# Replacements in a minibinder against a head-tail adaptor protein

The starting design was a 90-residue minibinder that presented a helix, the loop before it and part of a sheet to its target, a head-tail adaptor protein from Eubacteriales Family XIII. Incertae Sedis (possibly one domain of it). All structures and outcomes here were model predictions, and none was tested experimentally.

Target sequence: MNIGKLDSKIKIYKQTIGTNELGEQQPEETLLKTIWAAVSPRTGSMMNGRAADVMLSKTTHCIAIRAEEASDITVDCLIRWNDLNEKEHLFDVDYVLPPTRKSRFTEVYVQEVV

Starting binder sequence: GPPAYQLILELDRRRPSEAPVPAPESLSGIRLYREGDREILSLIVYPPPPEPEPPYEIDYFDYDGRRYYWYVRHRRVRRLIRKLLRRVLQ

Predicted starting complex, target first:
């Protein structure tokens, strides 16, 4: 809603599937781009939506970006972000809201992975 | 073992154009690759659940009234494939 300033840098990767030396499938990543974003944790109580009843109940963060940056971000992307304490966060993309003509920004809902 | 099928999906389409077909040989594998401008997912699937059950999560999808099972060891790969299947099959 109010997206103040895009003051964080995030790195967006495309995922693919590789094979290690044992023949096992493993993820591979290629950096697509580094862009400015506003990274916000999903705060508030799960009681309002009941986790089982909310489509996005597993999301941990909402990432606001300029709408023109959204066209190549898909559910097979990963996002890396360093917080103010220099801790790196890895996000798996759950949903990208389609941009609208009325907004210069769109939101990407993500799930932090360990 | 149980019969294996191959599913080929074009990820830029919302629905598959082809049903799973019998796998040409007992190959296992998951491939995600580009062919020209098309991004392709190839997945080996099983109509009955595999026996013995692998030590990692088994998932499934329904196609044309039939259920197909699939699995992969790496959880991030499994999560990715689950998302891609939902996008294309639903």

The binder's Leu32, Val77, Leu80 and Ile81 gathered around target Ile17, while binder Arg73 and His74 lay along the target strand from Glu24 to Pro27. On the binder helix, Arg76 formed a salt bridge with target Glu29, and Arg79 and Lys83 both paired with target Asp92. Each round was made on the reference, meaning the best design up to that point.

## Round 1: L80Y

The L80Y variant was predicted to lose much of its affinity for the target. Binder Leu80 had rested against target Ile17 and Asp76. With tyrosine there, the binder could not be placed reliably, so no new contacts were available to explain the loss. The starting design remained the reference.

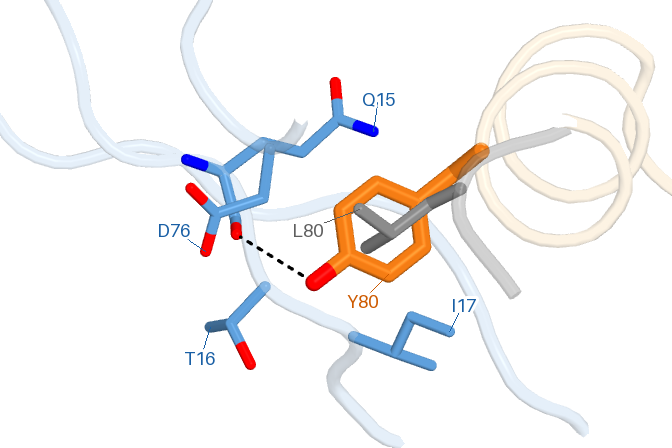
L80Y near target Gln15, Thr16, Ile17 and Asp76, with the old side chain gray, the new one orange and target residues blue. These views use one predicted model apiece and draw its polar contacts as dashes; the discussion ignores those that don't recur across predictions.

## Round 2: R75F and V77N

R75F and V77N were tried together, and modelled binding dropped sharply. Binder Arg75 had only grazed target Val114, whereas Val77 had nestled among target Ile17, Gln26 and Pro27. A polar asparagine may have suited that largely nonpolar spot poorly, but the variant's position was uncertain and the two effects could not be separated. Neither was kept.

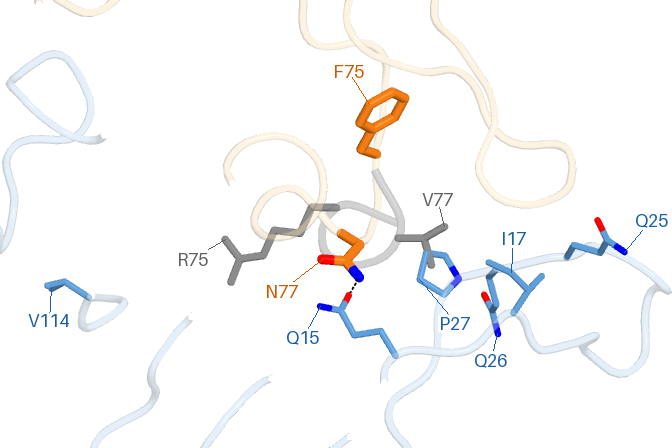
V77N and R75F with target Ile17, Gln26, Pro27 and Val114.

## Round 3: P55G and L80Y

P55G with L80Y, compared with the reference, was predicted to enhance affinity. Binder Tyr80 kept the leucine's contacts with target Ile17 and Asp76, reached Gln15 and hydrogen-bonded to Asp76. Elsewhere, binder Ile30 met target Ile17 and Gln25, and binder Tyr71 made a backbone hydrogen bond to Gln25. Binder Leu32 lost its backbone bond to target Thr16 and its contact with Ile17.

Loop position 55 had no lasting contact with the target as either residue, yet L80Y alone had fared badly. A more flexible loop may have let the binder accommodate the ring, though the contacts did not establish this. The pair entered the reference.

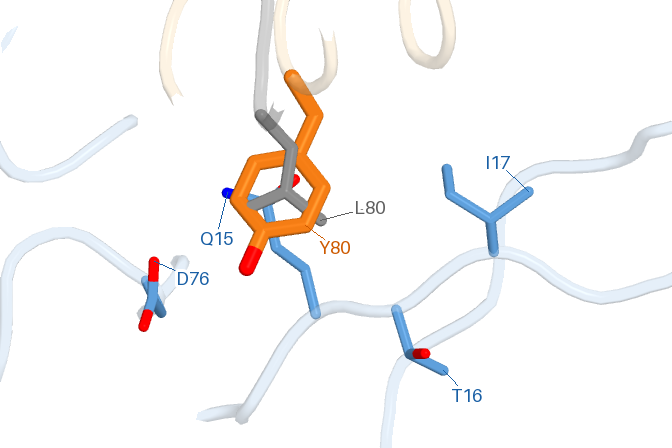
L80Y with target Gln15, Thr16, Ile17 and Asp76.

## Round 4: R79S and R87D

Against the target, the R79S and R87D variant performed far worse than the reference in the model. Binder Arg79 had paired with target Asp92, hydrogen-bonded to Gln111 and leaned on Val113. Binder Arg87 had formed a salt bridge with target Asp76. No dependable complex emerged, plausibly because both bridges were removed and a negative charge was brought toward Asp76. Both replacements were dropped.

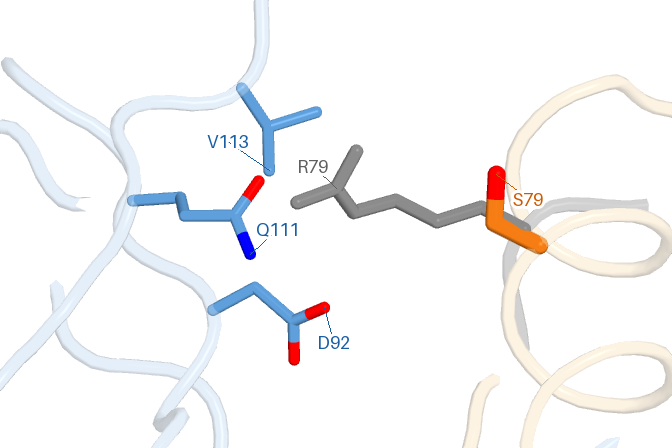
R79S, laid onto the earlier design's pose, with target Asp92, Gln111 and Val113.

## Round 5: I81V

It seemed from the prediction that I81V, placed in the reference, was favorable to binding. Binder Ile81 had sat against target Ile17, which the shorter valine only brushed. Reduced contact did not itself explain a gain, although removing a methyl group might have eased crowding around Ile17. Val81 was carried forward.

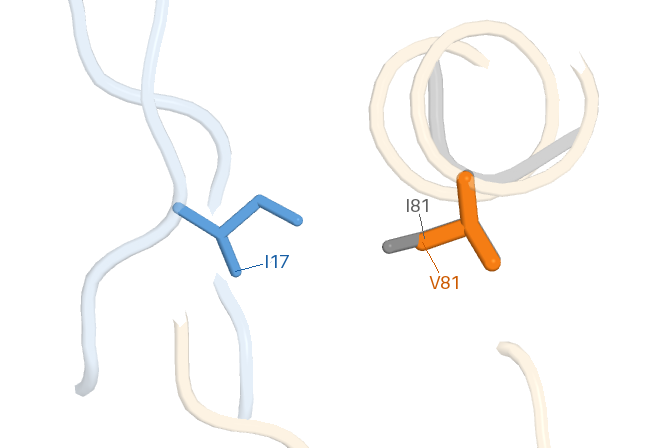
I81V beside target Ile17.

## Round 6: R79A

The R79A variant was predicted to lose a great deal of affinity. Alanine made no persistent contact with the target, giving up the binder arginine's salt bridge to Asp92, hydrogen bond to Gln111 and packing against Val113. This single replacement suggested that the position needed both reach and a charged, hydrogen-bonding tip. Arg79 stayed.

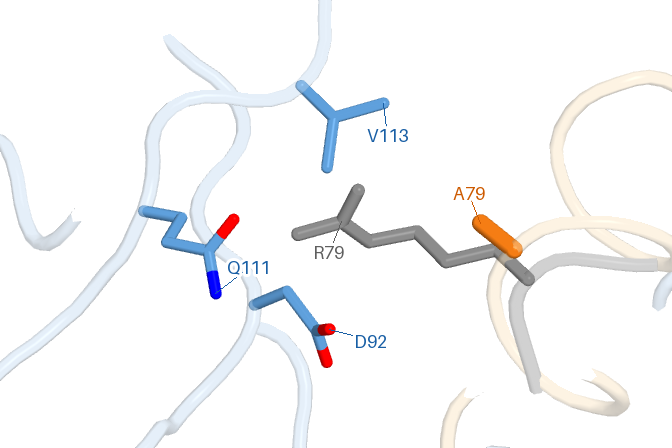
R79A with target Asp92, Gln111 and Val113.

## Round 7: E10D, E18L and R76M

E10D, E18L and R76M were tried together, and computed binding rose. Binder positions 10 and 18 had no sustained target contact before or after. Binder Arg76 had touched target Pro27 and Leu90 and paired with Glu29, but it also lay near the target's positively charged Arg80. Met76 gave up the salt bridge and fitted against target Pro27, Leu78, Leu90 and Val113.

Binder Ser28 gained a hydrogen bond to target Gln25 as Tyr71 lost its own, and binder Arg73 and His74 lost contact with target Glu24 and Gln26, respectively. Better nonpolar packing and relief of charge repulsion offered a likely explanation, but R76M was not isolated. All three replacements joined the reference.

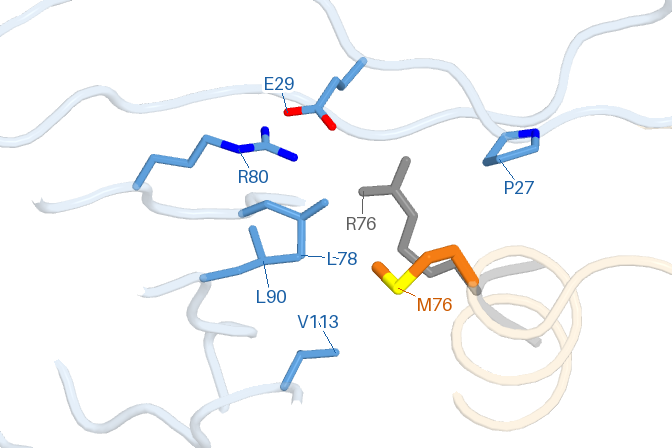
R76M among target Pro27, Glu29, Leu78, Arg80, Leu90 and Val113.

## Round 8: V72M, R75L and L84G

V72M, R75L and L84G together were predicted to reduce affinity greatly relative to the reference. Binder Val72 and Leu84 had only skimmed target Gln25 and Asp76, respectively, while Arg75 had hydrogen-bonded to the backbone of target Val114. Leucine could not supply that bond, and glycine may have weakened the helix. With no trustworthy placement of the variant, the cause stayed open, and the set was discarded.

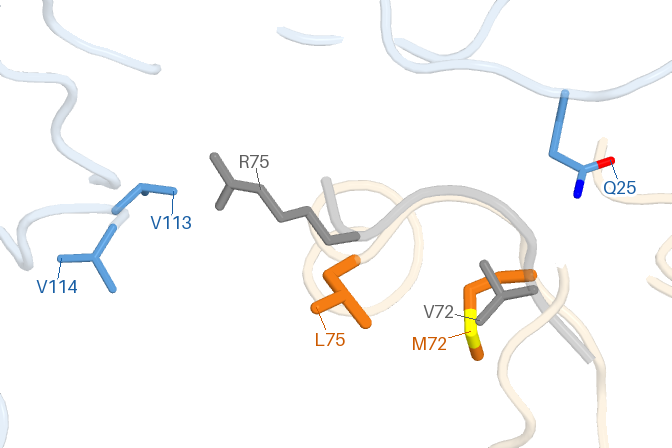
R75L and V72M with target Gln25, Val113 and Val114.

## Round 9: S28T, R31W and R73W

The variant with S28T, R31W and R73W performed far worse against the target than the reference, by prediction. Binder Ser28 and the backbone of Arg73 had both hydrogen-bonded to target Gln25, while Arg31 had no regular partner on the target. Bulkier residues may have disturbed the loops around Gln25, but the model settled on no clear arrangement. None was retained.

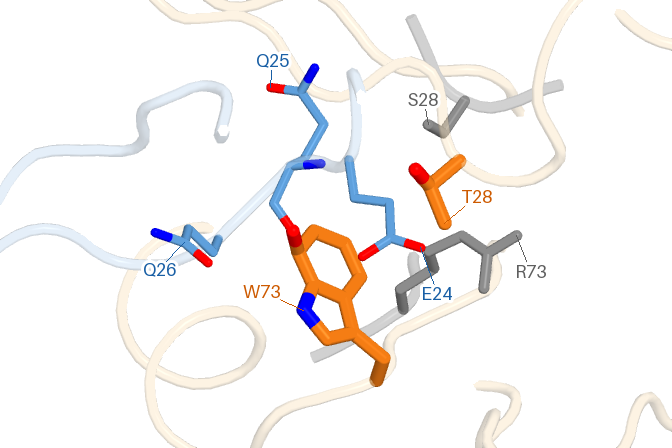
R73W and S28T beside target Glu24, Gln25 and Gln26.

## Round 10: R31S and K83M

R31S with K83M appeared strongly unfavorable to modelled binding, and the complex became uncertain. Unlike Arg31, binder Lys83 had been closely engaged, pairing with target Asp92 and hydrogen-bonding to the backbones of Val75 and Val93. Methionine has a similar shape but lacks the ammonium group, which made K83M the likelier cause without proving it. The reference was unchanged.

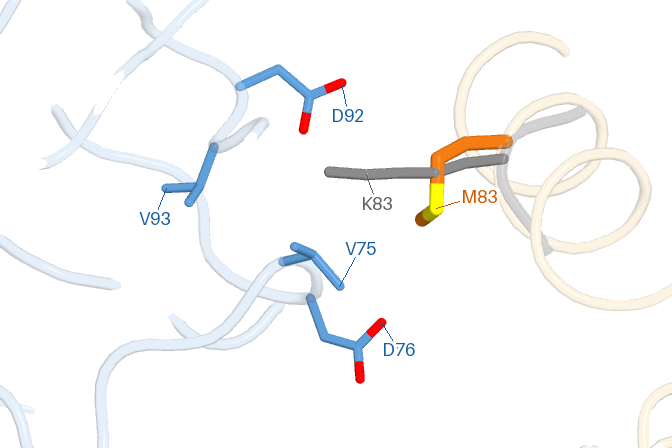
K83M, laid onto the earlier design's pose, with target Val75, Asp76, Asp92 and Val93.

## Round 11: Y80F

The Y80F variant was expected to lose affinity. Binder Phe80 still lay against target Gln15, Ile17 and Asp76 and added Thr16, but without a hydroxyl it could not hydrogen-bond to Asp76. Binder Arg79 also lost its bond to target Gln111, while Arg73 regained contact with target Glu24. The hydroxyl therefore seemed to contribute beyond the ring's packing, and Tyr80 was kept.

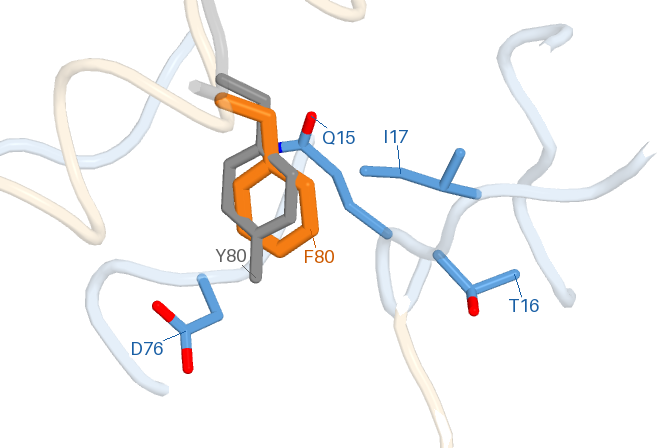
Y80F with target Gln15, Thr16, Ile17 and Asp76.

## Round 12: M76E, R79L and R87T

M76E, R79L and R87T were tried as a set, and predicted binding fell steeply. The binder's placement was unreliable. Glutamate put a charge where binder Met76 had met nonpolar residues, and the other replacements removed the arginines that paired with target Asp92 and Asp76. Any of these could have contributed, and none was adopted.

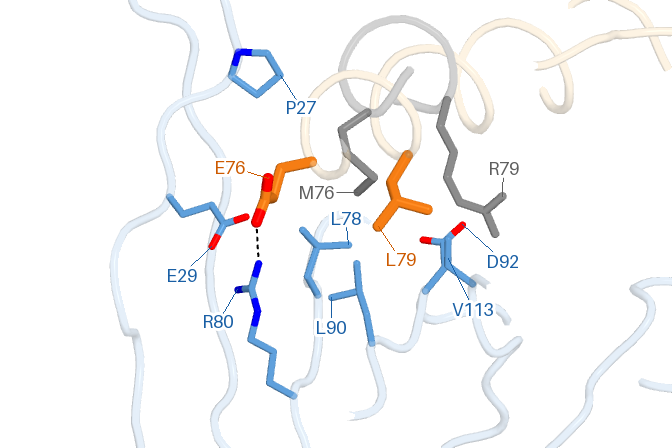
M76E and R79L with target Pro27, Leu78, Leu90, Asp92 and Val113.

## Round 13: R31E, L32V and Y80R

Compared with the reference, R31E, L32V and Y80R were predicted to reduce affinity by a wide margin. Binder position 31 still made no stable target contact. Binder Leu32 had by now been resting on target Thr16 and Ile17, but valine scarcely reached Ile17. Binder Arg80 kept the tyrosine's neighbors and formed a salt bridge with target Asp76.

Binder Arg73 and His74 lost contacts with target Gln25, while Ile30 gained one there and His74 met target Gln26. The new salt bridge evidently did not offset the other changes, and the set was rejected.

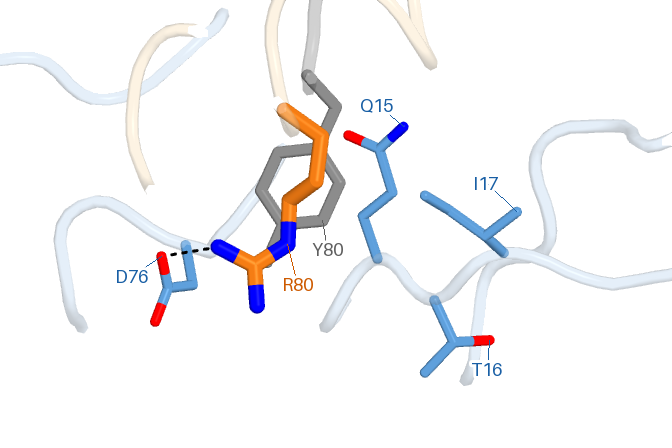
Y80R with target Gln15, Thr16, Ile17 and Asp76.

## Round 14: M76I, R79H and Y80L

In the model, the M76I, R79H and Y80L variant performed much worse against the target than the reference, with no well-defined binding position. On the binder, isoleucine was less flexible than Met76, histidine lacked the reach and dependable charge of Arg79, and leucine could not make Tyr80's hydrogen bond to target Asp76. Their separate effects were unresolved, and the reference stood.

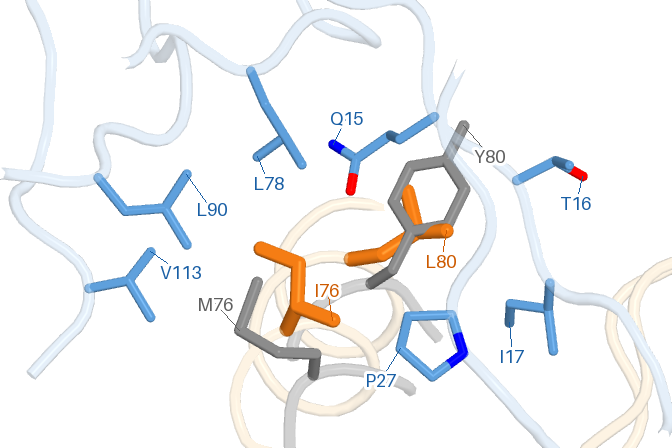
Y80L and M76I with target Gln15, Ile17, Pro27, Leu78, Leu90 and Val113.

## Round 15: L32M

It seemed that L32M was of little consequence for predicted binding. Binder Met32 covered target Thr16 and Ile17 as leucine had, suggesting that either nonpolar side chain was long enough for this spot. With no clear gain, Leu32 remained.

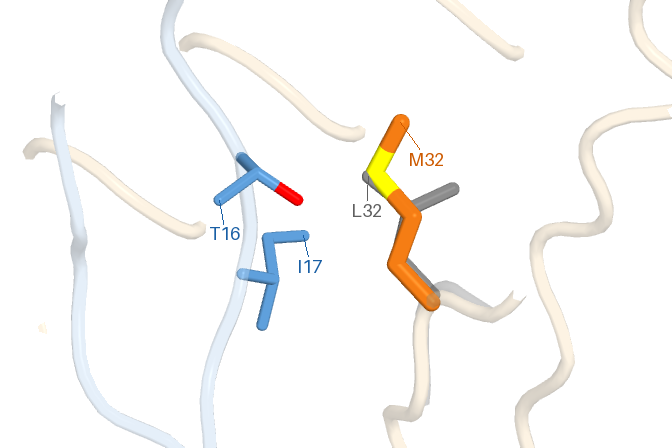
L32M against target Thr16 and Ile17.

## Round 16: L41I and K83Q

The L41I and K83Q variant was predicted to lose affinity heavily and could not be positioned with confidence. Binder Leu41 had been only marginally in contact with target Ile17. Glutamine at binder position 83 could donate hydrogen bonds but could not replace the salt bridge to target Asp92. This again pointed to lysine's charge, although an effect of L41I could not be excluded. Neither was carried forward.

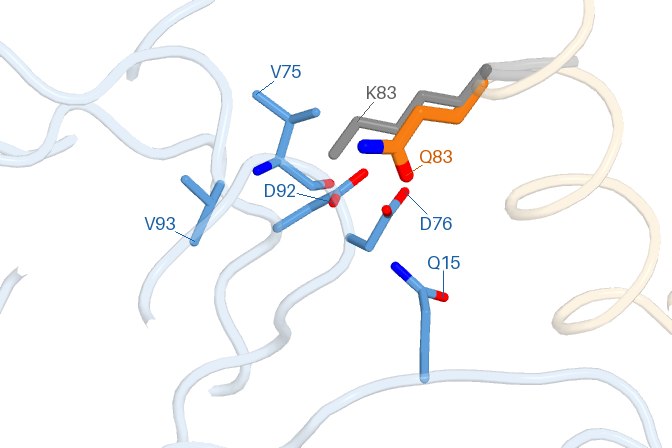
K83Q, laid onto the earlier design's pose, with target Val75, Asp76, Asp92 and Val93.

## Round 17: L32Q

L32Q was tried, and binding dropped markedly, per the model. Binder Gln32 still touched target Thr16 but traded packing against Ile17 for a hydrogen bond to its backbone. Binder Tyr80 exchanged its bond to target Asp76 for one to the Gln15 backbone and also met Thr16. Binder Val77 and Arg79 lost contact with target Gln26 and Val113, respectively. Since similarly sized methionine had been tolerated, polarity was the probable problem. Leu32 was retained.

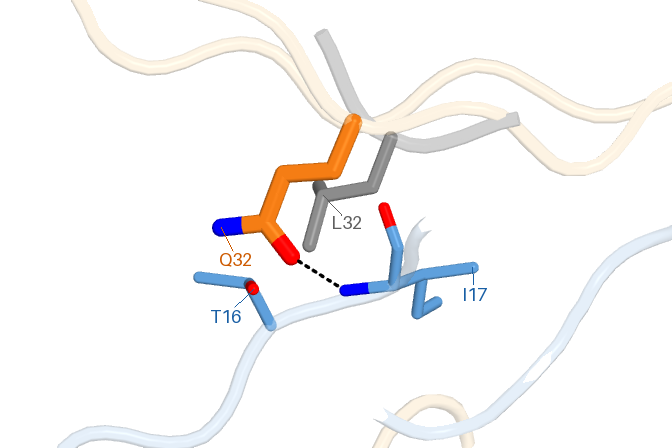
L32Q beside target Thr16 and Ile17.

## Round 18: R79T

R79T, compared with the reference, was predicted to reduce affinity severely, and no credible complex was obtained. Short, uncharged threonine presumably could not stand in for binder Arg79 at target Asp92, Gln111 and Val113, in agreement with R79A. The replacement was not kept.

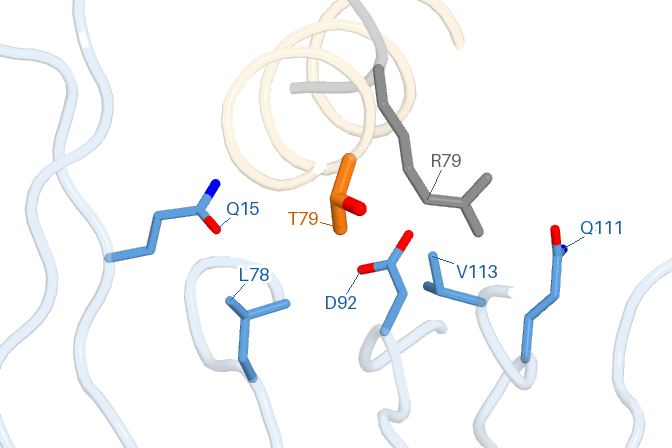
R79T with target Asp92, Gln111 and Val113.

## The final design and what the target wanted

The best design overall came from round 7 and carried E10D, E18L, P55G, R76M, L80Y and I81V. It was predicted to bind far better than the start, with a confidently modelled interface.

Final binder sequence: GPPAYQLILDLDRRRPSLAPVPAPESLSGIRLYREGDREILSLIVYPPPPEPEPGYEIDYFDYDGRRYYWYVRHRMVRRYVRKLLRRVLQ

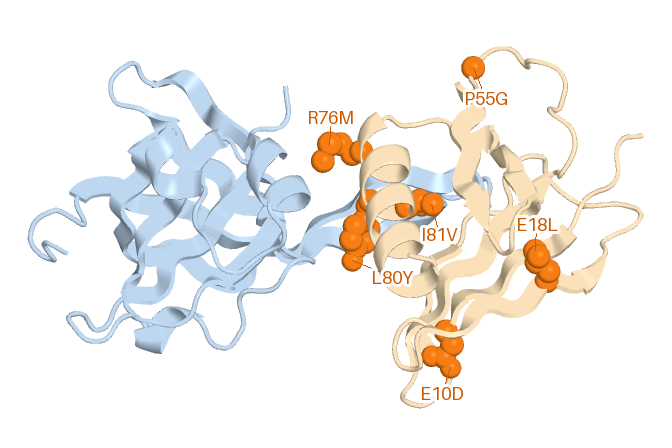
The final complex, with the target pale blue, the binder pale orange and side chains that differ from the start as orange spheres.

The predictions favored a binder helix with positive charges facing the target's aspartates. Arg79 had the firmest support, since replacing it alone with alanine or threonine was very costly. Lys83 at target Asp92 and Arg87 at target Asp76 fitted the same pattern, though both were changed only in combinations.

They also favored nonpolar cover for target Ile17, supplied by binder Ile30, Val77 and either leucine or methionine at 32, with valine preferred to isoleucine at 81. Binder Met76, introduced alongside other replacements, suited the target patch of Pro27, Leu78, Leu90 and Val113. Binder position 80 did best with tyrosine, offering a ring for target Ile17 and a hydroxyl for Asp76, but only in designs that also had Gly55. Hydrogen bonds from binder Ser28, Arg73 and His74 to target Gln25, and from Arg75 to target Val114, completed the interface.

The changes to avoid, on these predictions, were shortening or neutralizing the binder's Arg79, removing the Tyr80 hydroxyl, making position 32 polar and, less certainly, giving up the charge of Lys83.